The target is a bacterial DUF86 domain-containing protein, or one domain of it. The binding site is a mostly helical surface where hydrophobic side chains lie among charged ones, and the binder is a 63-residue helical miniprotein.

Target sequence: MSPIDRDVVRRKVERIRANLRHLEPFQSLTIKEYLADDVRRAAVERFLQVTVEAAVDINSHLLVETGLPAPDDQHSSFISAGQHGIIDADLAHQMAPSTGLRNRLVHEYDKIDDAKVLASVGTALDLFPRYIAAVERFLAANA

Starting binder: PKSEEEFERLFERFAALVKESRKTTDEKRSAKYRRRFSAFLDFFQRNYDDEQVDEFFRLLLSL

Predicted complex (target, then binder):
Amino acid sequence: MSPIDRDVVRRKVERIRANLRHLEPFQSLTIKEYLADDVRRAAVERFLQVTVEAAVDINSHLLVETGLPAPDDQHSSFISAGQHGIIDADLAHQMAPSTGLRNRLVHEYDKIDDAKVLASVGTALDLFPRYIAAVERFLAANA
Amino acid sequence: PKSEEEFERLFERFAALVKESRKTTDEKRSAKYRRRFSAFLDFFQRNYDDEQVDEFFRLLLSL
Repeated sequence: MSPIDRDVVRRKVERIRANLRHLEPFQSLTIKEYLADDVRRAAVERFLQVTVEAAVDINSHLLVETGLPAPDDQHSSFISAGQHGIIDADLAHQMAPSTGLRNRLVHEYDKIDDAKVLASVGTALDLFPRYIAAVERFLAANA
Repeated sequence: PKSEEEFERLFERFAALVKESRKTTDEKRSAKYRRRFSAFLDFFQRNYDDEQVDEFFRLLLSL
């Protein structure tokens, strides 16, 4: 992997870190507080969406840069990243379902379960720091 | 990065929109405000640097 490629990935990692910082204050909201405020609902939905998208971009970038086929979709990007050692396979399987949330946020607005969206804040704050650490280990090992 | 004046004007417009949205109990209008907020936040994240985005969201939480 070239230094130029590593810089692209690191910028995407920092975007995930920033989005996680933005999500942290929402972890303590009750469902009642969340539903009462349209701007907080929009903010949480936005941060979850862009965080998943950034990770999918990293997966696709690293698969292609290591000579592997581009993944067919966002879900398979996580599975392939796990299969090829970019991230732990167990972590990959835990994260692949987050693409379903992203798809609902983008395409199925009338079917969004707000309680599940709010609960996903805690899930994201658990999984994405582990994802970042795994990507950074991969980059260090492939210097 | 955008100037402090541009940042302040943009935040003031956003804050006004938030205050307007809080006056409605109609779910159809509420859903329209949420879409406007999402588009606004997307624009802001794409056009401002990370420090400015962080400050905007800190101020947003105070509304």

The binder's first helix meets target Asp37 and Val39, its second runs from Asp38 to Arg46, and its third reaches Arg21, His22, Phe26 and Phe47. All structures and outcomes here are computed predictions, unverified by measurement. Each mutant is made from, and compared with, the best design so far, called the reference.

## Mutant 1: F37Y

Binder Phe37, in the second helix, rests against target Asp38, Val39 and Ala42. With F37Y, the binder is predicted to bind far more weakly than the reference. No reliable pose emerges, possibly because the added hydroxyl has neither room nor a partner in this largely nonpolar spot.

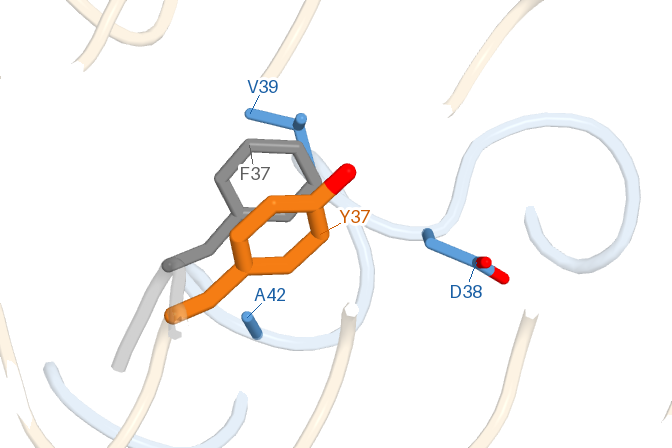
F37Y beside target Asp38, Val39 and Ala42, with the old side chain gray, the new one orange and target residues blue. Each close-up shows one of several predicted models, with close polar atoms joined by dashes; the text goes by what most predictions agree on, which may be fewer bonds.

## Mutant 2: R34M

Binder Arg34, in the second helix, forms a salt bridge with target Asp38 and lies against the like-charged Arg41. The R34M mutant's predicted grip is about the same as before. Methionine touches both residues and adds target Ala42, which may offset the lost bridge. The reference is unchanged.

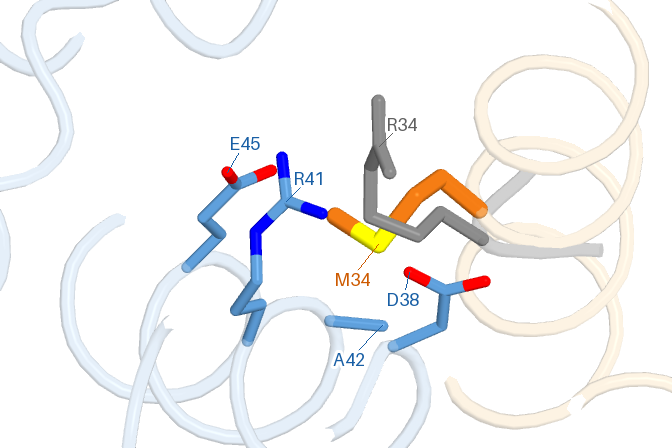
R34M with target Asp38, Arg41, Ala42 and Glu45.

## Mutant 3: S30R

Binder Ser30, in the second helix, hydrogen-bonds to target Asp38. Where S30R is made, predicted affinity climbs. Arginine lies along Asp38, forms a salt bridge with it and hydrogen-bonds to the backbone of target Leu35. These gains apparently outweigh its nearness to target Arg41 and the loss of the bridge from binder Asp54 to target Arg21. S30R is carried forward.

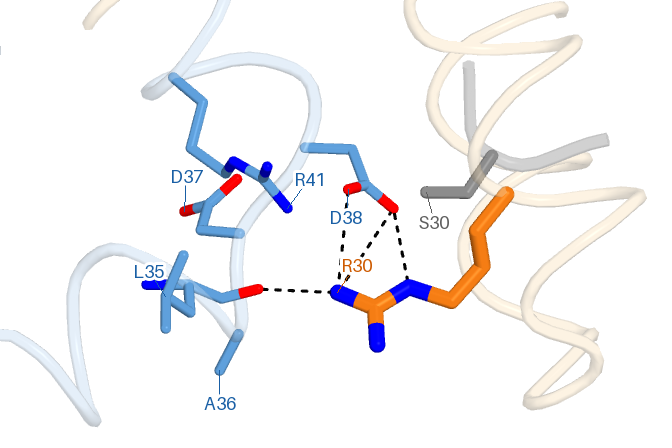
S30R with target Leu35, Asp38 and Arg41.

## Mutant 4: V18F

Binder Val18, in the first helix, touches target Val39. Built from the new reference, V18F is predicted to be the weaker binder. Phenylalanine still meets Val39, and contacts appear elsewhere, including binder Asp50 with target Ala18. The contacts do not explain the decline, though the ring may be too bulky here.

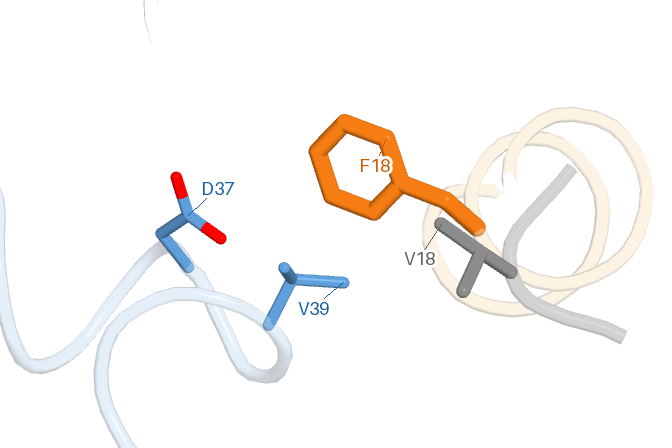
V18F with target Asp37 and Val39.

## Mutant 5: F57Y

Binder Phe57, in the third helix, leans on target Phe47. Computed binding for F57Y is essentially unaltered. Tyrosine keeps that contact and also touches target His22, so this position seems to accommodate a hydroxyl without profiting from it. The reference keeps phenylalanine.

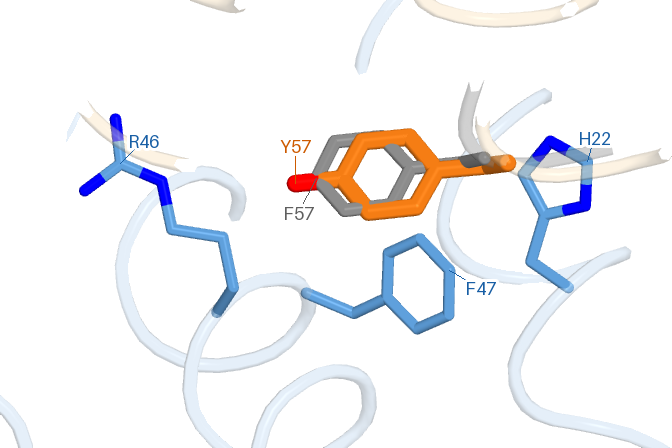
F57Y with target His22, Arg46 and Phe47.

## Mutant 6: L41D

Binder Leu41, in the second helix, lies against target Arg46. The L41D mutant is predicted to bind far more weakly than the reference, and cannot be placed on the target with confidence. Although aspartate could in principle pair with arginine, the position probably needs nonpolar bulk, and burying a charge is costly.

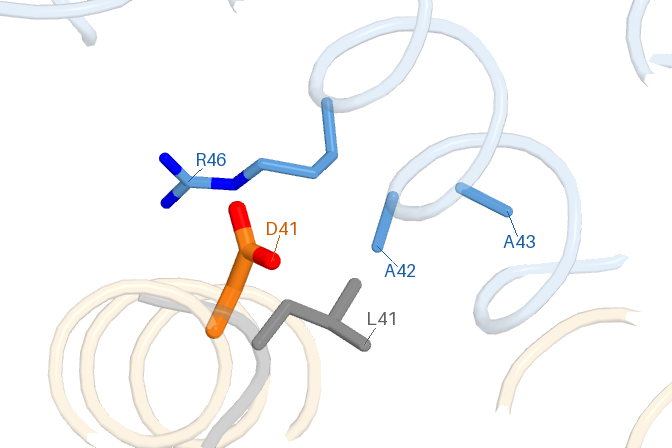
L41D, laid onto the reference pose, with target Ala42, Ala43 and Arg46.

## Mutant 7: D42W

Binder Asp42, in the second helix, contacts target Arg46 and forms a salt bridge with it. With D42W, the modelled grip is looser than before. Tryptophan still touches Arg46 but cannot balance its charge, which suggests that the salt bridge is worth more than a large contact surface.

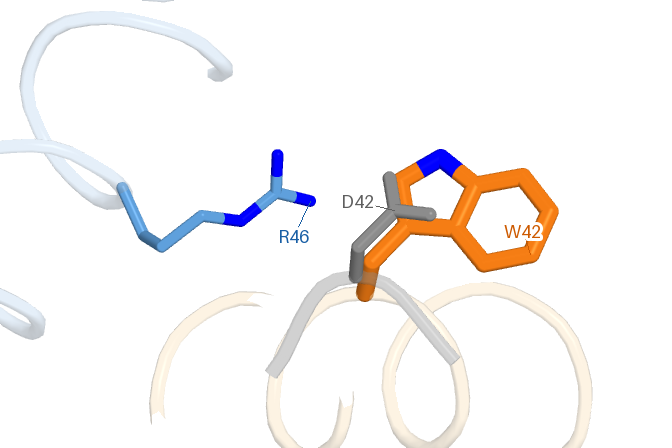
D42W with target Arg46.

## Mutant 8: R34Q

Binder Arg34 still bridges to target Asp38 and lies beside Arg41. Where R34Q is made, predicted affinity falls steeply, and no dependable pose remains. Glutamine offers neither arginine's charge nor methionine's hydrophobic surface, which may leave nothing to compensate for the missing bridge.

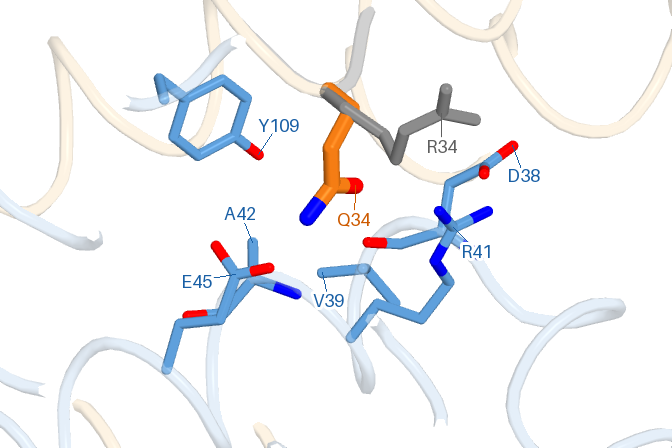
R34Q, laid onto the reference pose, with target Asp38, Arg41, Ala42 and Tyr109.

## Mutant 9: L41W

L41W replaces the binder leucine that rests on target Arg46. This mutant is predicted to be a weaker binder than the reference. Tryptophan reaches target Ala43 and Phe47 as well as Arg46, and binder Phe57 picks up target Phe26. More contact brings no benefit, perhaps because the double ring is too large to seat comfortably.

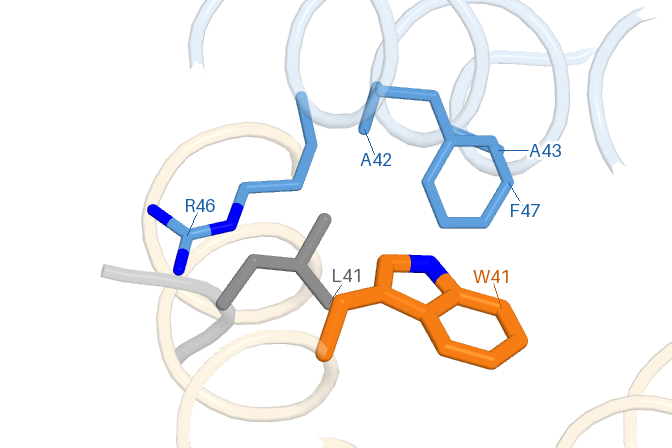
L41W with target Ala43, Arg46 and Phe47.

## Mutant 10: R34M

R34M again removes the binder arginine that touches target Asp38 and Arg41, this time with Arg30 present in the binder. The computed result is weaker binding. Methionine meets target Asp38, Arg41 and Ala42 just as in mutant 2, so its contacts do not explain the difference. An edit that is neutral in one background can evidently carry a cost in another.

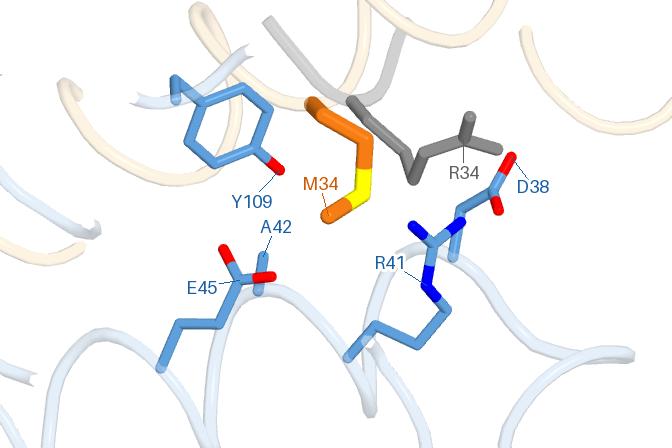
R34M with target Asp38, Arg41, Ala42 and Tyr109.

## Mutant 11: L63Y

Binder Leu63, the last residue of the chain, only grazes target Arg40. With L63Y, the binder is expected to bind more weakly than the reference. Tyrosine finds no lasting contact, while binder Asp54 regains its bridge to target Arg21. These small changes leave the decline unexplained.

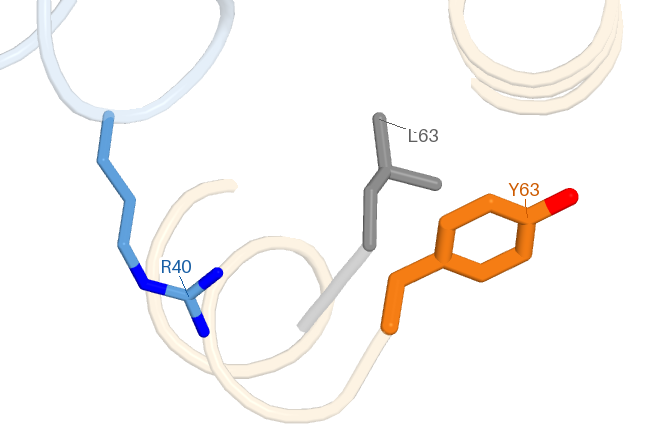
L63Y with target Arg40.

## Mutant 12: L41F

L41F puts a phenyl ring in place of the binder leucine beside target Arg46. The mutant's predicted grip is tighter than before. Phenylalanine covers target Ala42, Ala43 and Arg46, binder Leu61 gains target Pro25, and the bridge from binder Asp54 to target Arg21 returns. A single ring plausibly fills the space over the small alanines better than leucine, without tryptophan's excess bulk. L41F joins S30R in the reference.

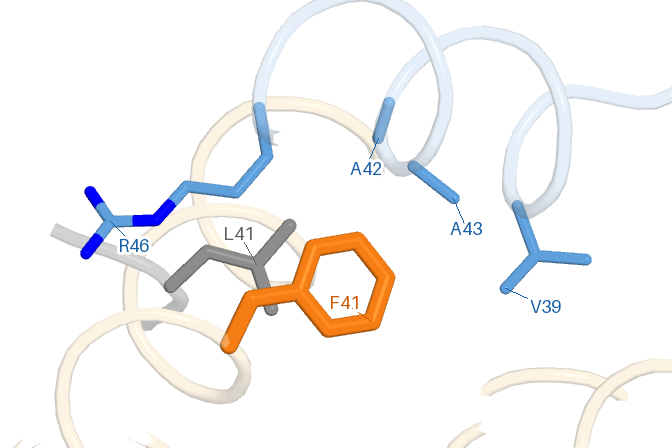
L41F with target Ala42, Ala43 and Arg46.

## Mutant 13: S21Q/Q45E

Binder Ser21, in the first helix, has no stable target contact, while Gln45, in the second, hydrogen-bonds to target Asn19 and Arg46. Where S21Q/Q45E is made, modelled affinity slips. Gln21 hydrogen-bonds to target Asp38, and Glu45 forms salt bridges with target Arg15 and Arg46 but gives up Asn19. The new bridges may not repay that loss, although the two edits cannot be judged separately.

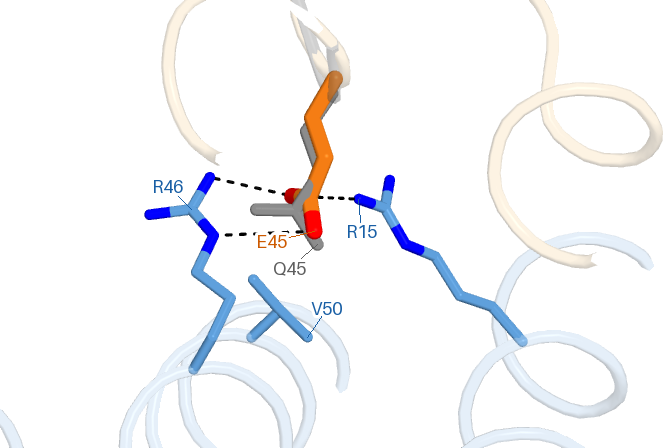
Q45E, with the old binder laid onto the new pose, beside target Arg15, Arg46 and Val50.

## Mutant 14: F37L/F57P

Binder Phe37 sits against target Asp38, Val39 and Ala42, and binder Phe57 against target His22 and Phe47. F37L/F57P is predicted to be much the weaker binder, with no credible pose. Both aromatic rings are gone, and proline is likely to disturb the third helix. Either edit could be responsible.

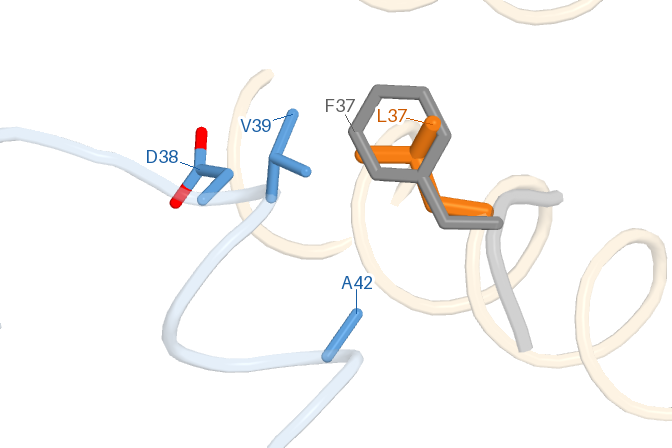
F37L with target Asp38, Val39 and Ala42.

## Mutant 15: R34K

In the current reference, binder Arg34 hydrogen-bonds to target Tyr109 in addition to its contacts with Asp38 and Arg41. Computed binding for R34K is about unchanged. Lysine stays beside Arg41 and bridges to target Glu45 instead of Asp38, while binder Gln45 loses target Asn19. A long positive side chain can apparently use either acidic partner. The reference keeps arginine.

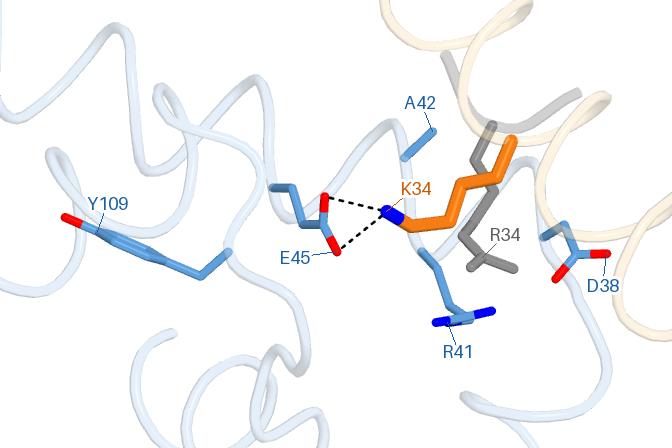
R34K with target Asp38, Arg41, Glu45 and Tyr109.

## Mutant 16: D42K/F57T

Binder Asp42 pairs with target Arg46, and binder Phe57 contacts target His22 and Phe47. With D42K/F57T, the binder is predicted to bind more weakly than the reference. Lys42 touches Arg46 without a salt bridge, and Thr57 meets only target Phe26. Binder Phe41 and Gln45 now reach target Phe47, while binder Phe37 loses target Ala42. The charge reversal and the missing ring may both contribute.

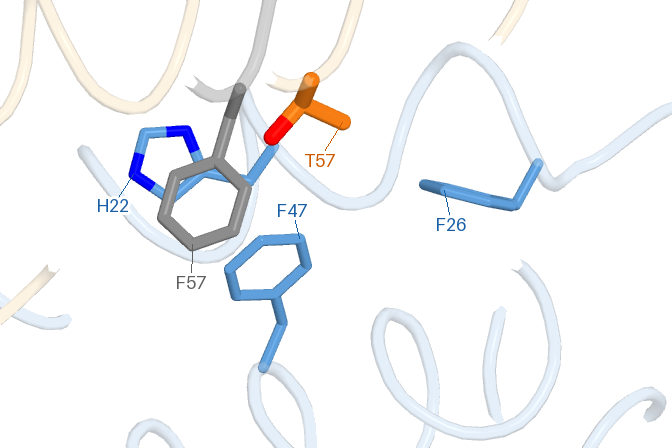
F57T with target His22, Phe26 and Phe47.

## Mutant 17: R22N/R34F

Binder Arg22, in the first helix, bridges to target Asp37 near Arg40, while binder Arg34 engages target Asp38, Arg41 and Tyr109. The R22N/R34F mutant's predicted grip is far looser than before. Asn22 makes no steady contact, whereas Phe34 spreads over target Asp38, Arg41, Ala42, Glu45 and Tyr109. Binder Arg30, Gln45 and Asp54 also lose contacts. The ring's broad surface probably cannot replace the salt bridges to both aspartates, though neither edit is tested alone.

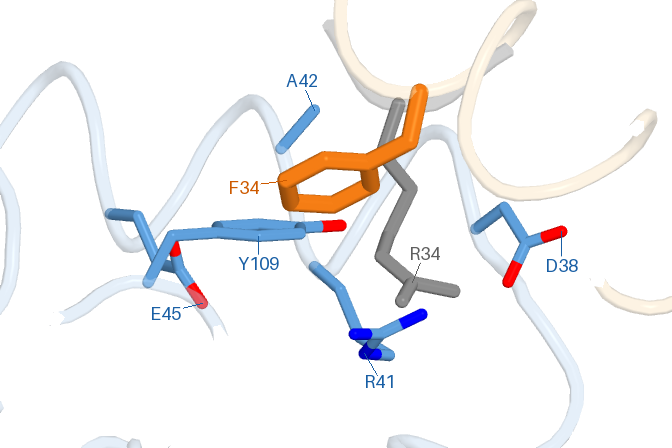
R34F with target Asp38, Arg41, Ala42, Glu45 and Tyr109.

## Mutant 18: A31K/E55R

Neither binder Ala31, in the second helix, nor Glu55, in the third, is in steady contact with the target. Where A31K/E55R is made, predicted affinity climbs. Lys31 lies against target Tyr109 and forms a salt bridge with Asp110, extending the interface along a target loop, while Arg55 makes no lasting contact. The lysine offers the more visible explanation, but the gain belongs to the pair, and both edits are kept.

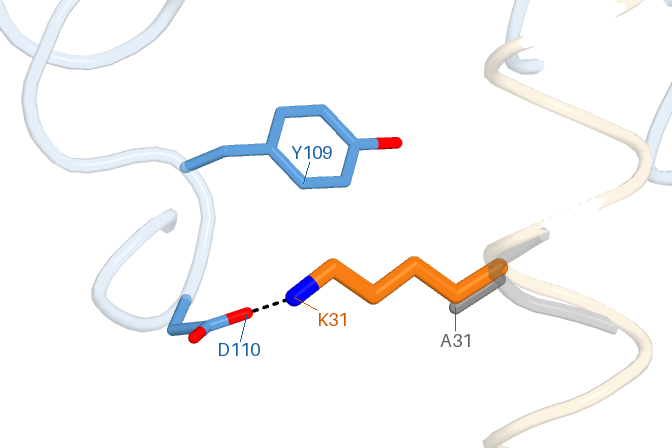
A31K with target Tyr109 and Asp110.

## The final design

The best design overall carries S30R/A31K/L41F/E55R. It has a confidently modelled interface and is predicted to bind far more strongly than the starting binder.

Final binder: PKSEEEFERLFERFAALVKESRKTTDEKRRKKYRRRFSAFFDFFQRNYDDEQVDRFFRLLLSL

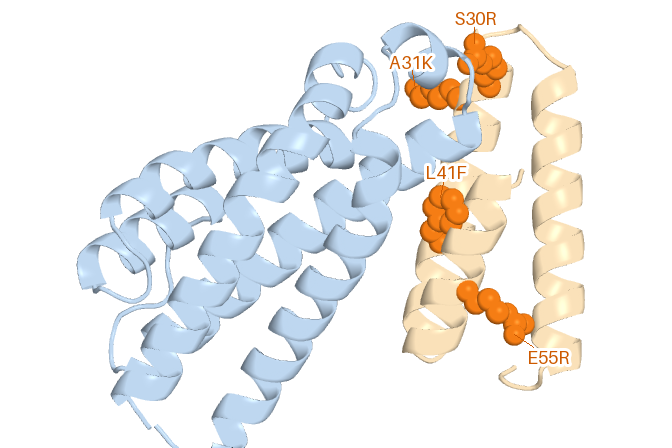
The final complex, with the target pale blue, the binder pale orange and the side chains that differ from the start as orange spheres.

## What the target asks of a binder

The predictions favor a hydrophobic center with closely fitted side chains. Binder Phe37 and Phe41 cover target Val39, Ala42 and Ala43 between them, with binder Phe14, Val18 and Leu60 also gathered around Val39. At position 57, phenylalanine or tyrosine suits target His22 and Phe47, and binder Leu61 lies against target Pro25 and Phe26.

Around this center, they favor complementary charges. Binder Arg22 and Arg30 pair with target Asp37 and Asp38, position 34 does best with arginine or lysine, and Lys31, tested only alongside E55R, reaches target Asp110. Binder Asp42 and Asp54 face target Arg46 and Arg21, with neutral Gln45 linking target Asn19 and Arg46.

The predictions argue against tyrosine at binder position 37, aspartate or tryptophan at 41, phenylalanine at 18 and tyrosine at 63. They also disfavor removing the negative charge at 42 or, once Arg30 is present, the positive charge at 34. Several mutants gain contacts yet lose predicted affinity, so a side chain's fit and charge appear to matter more than how much of the target it touches.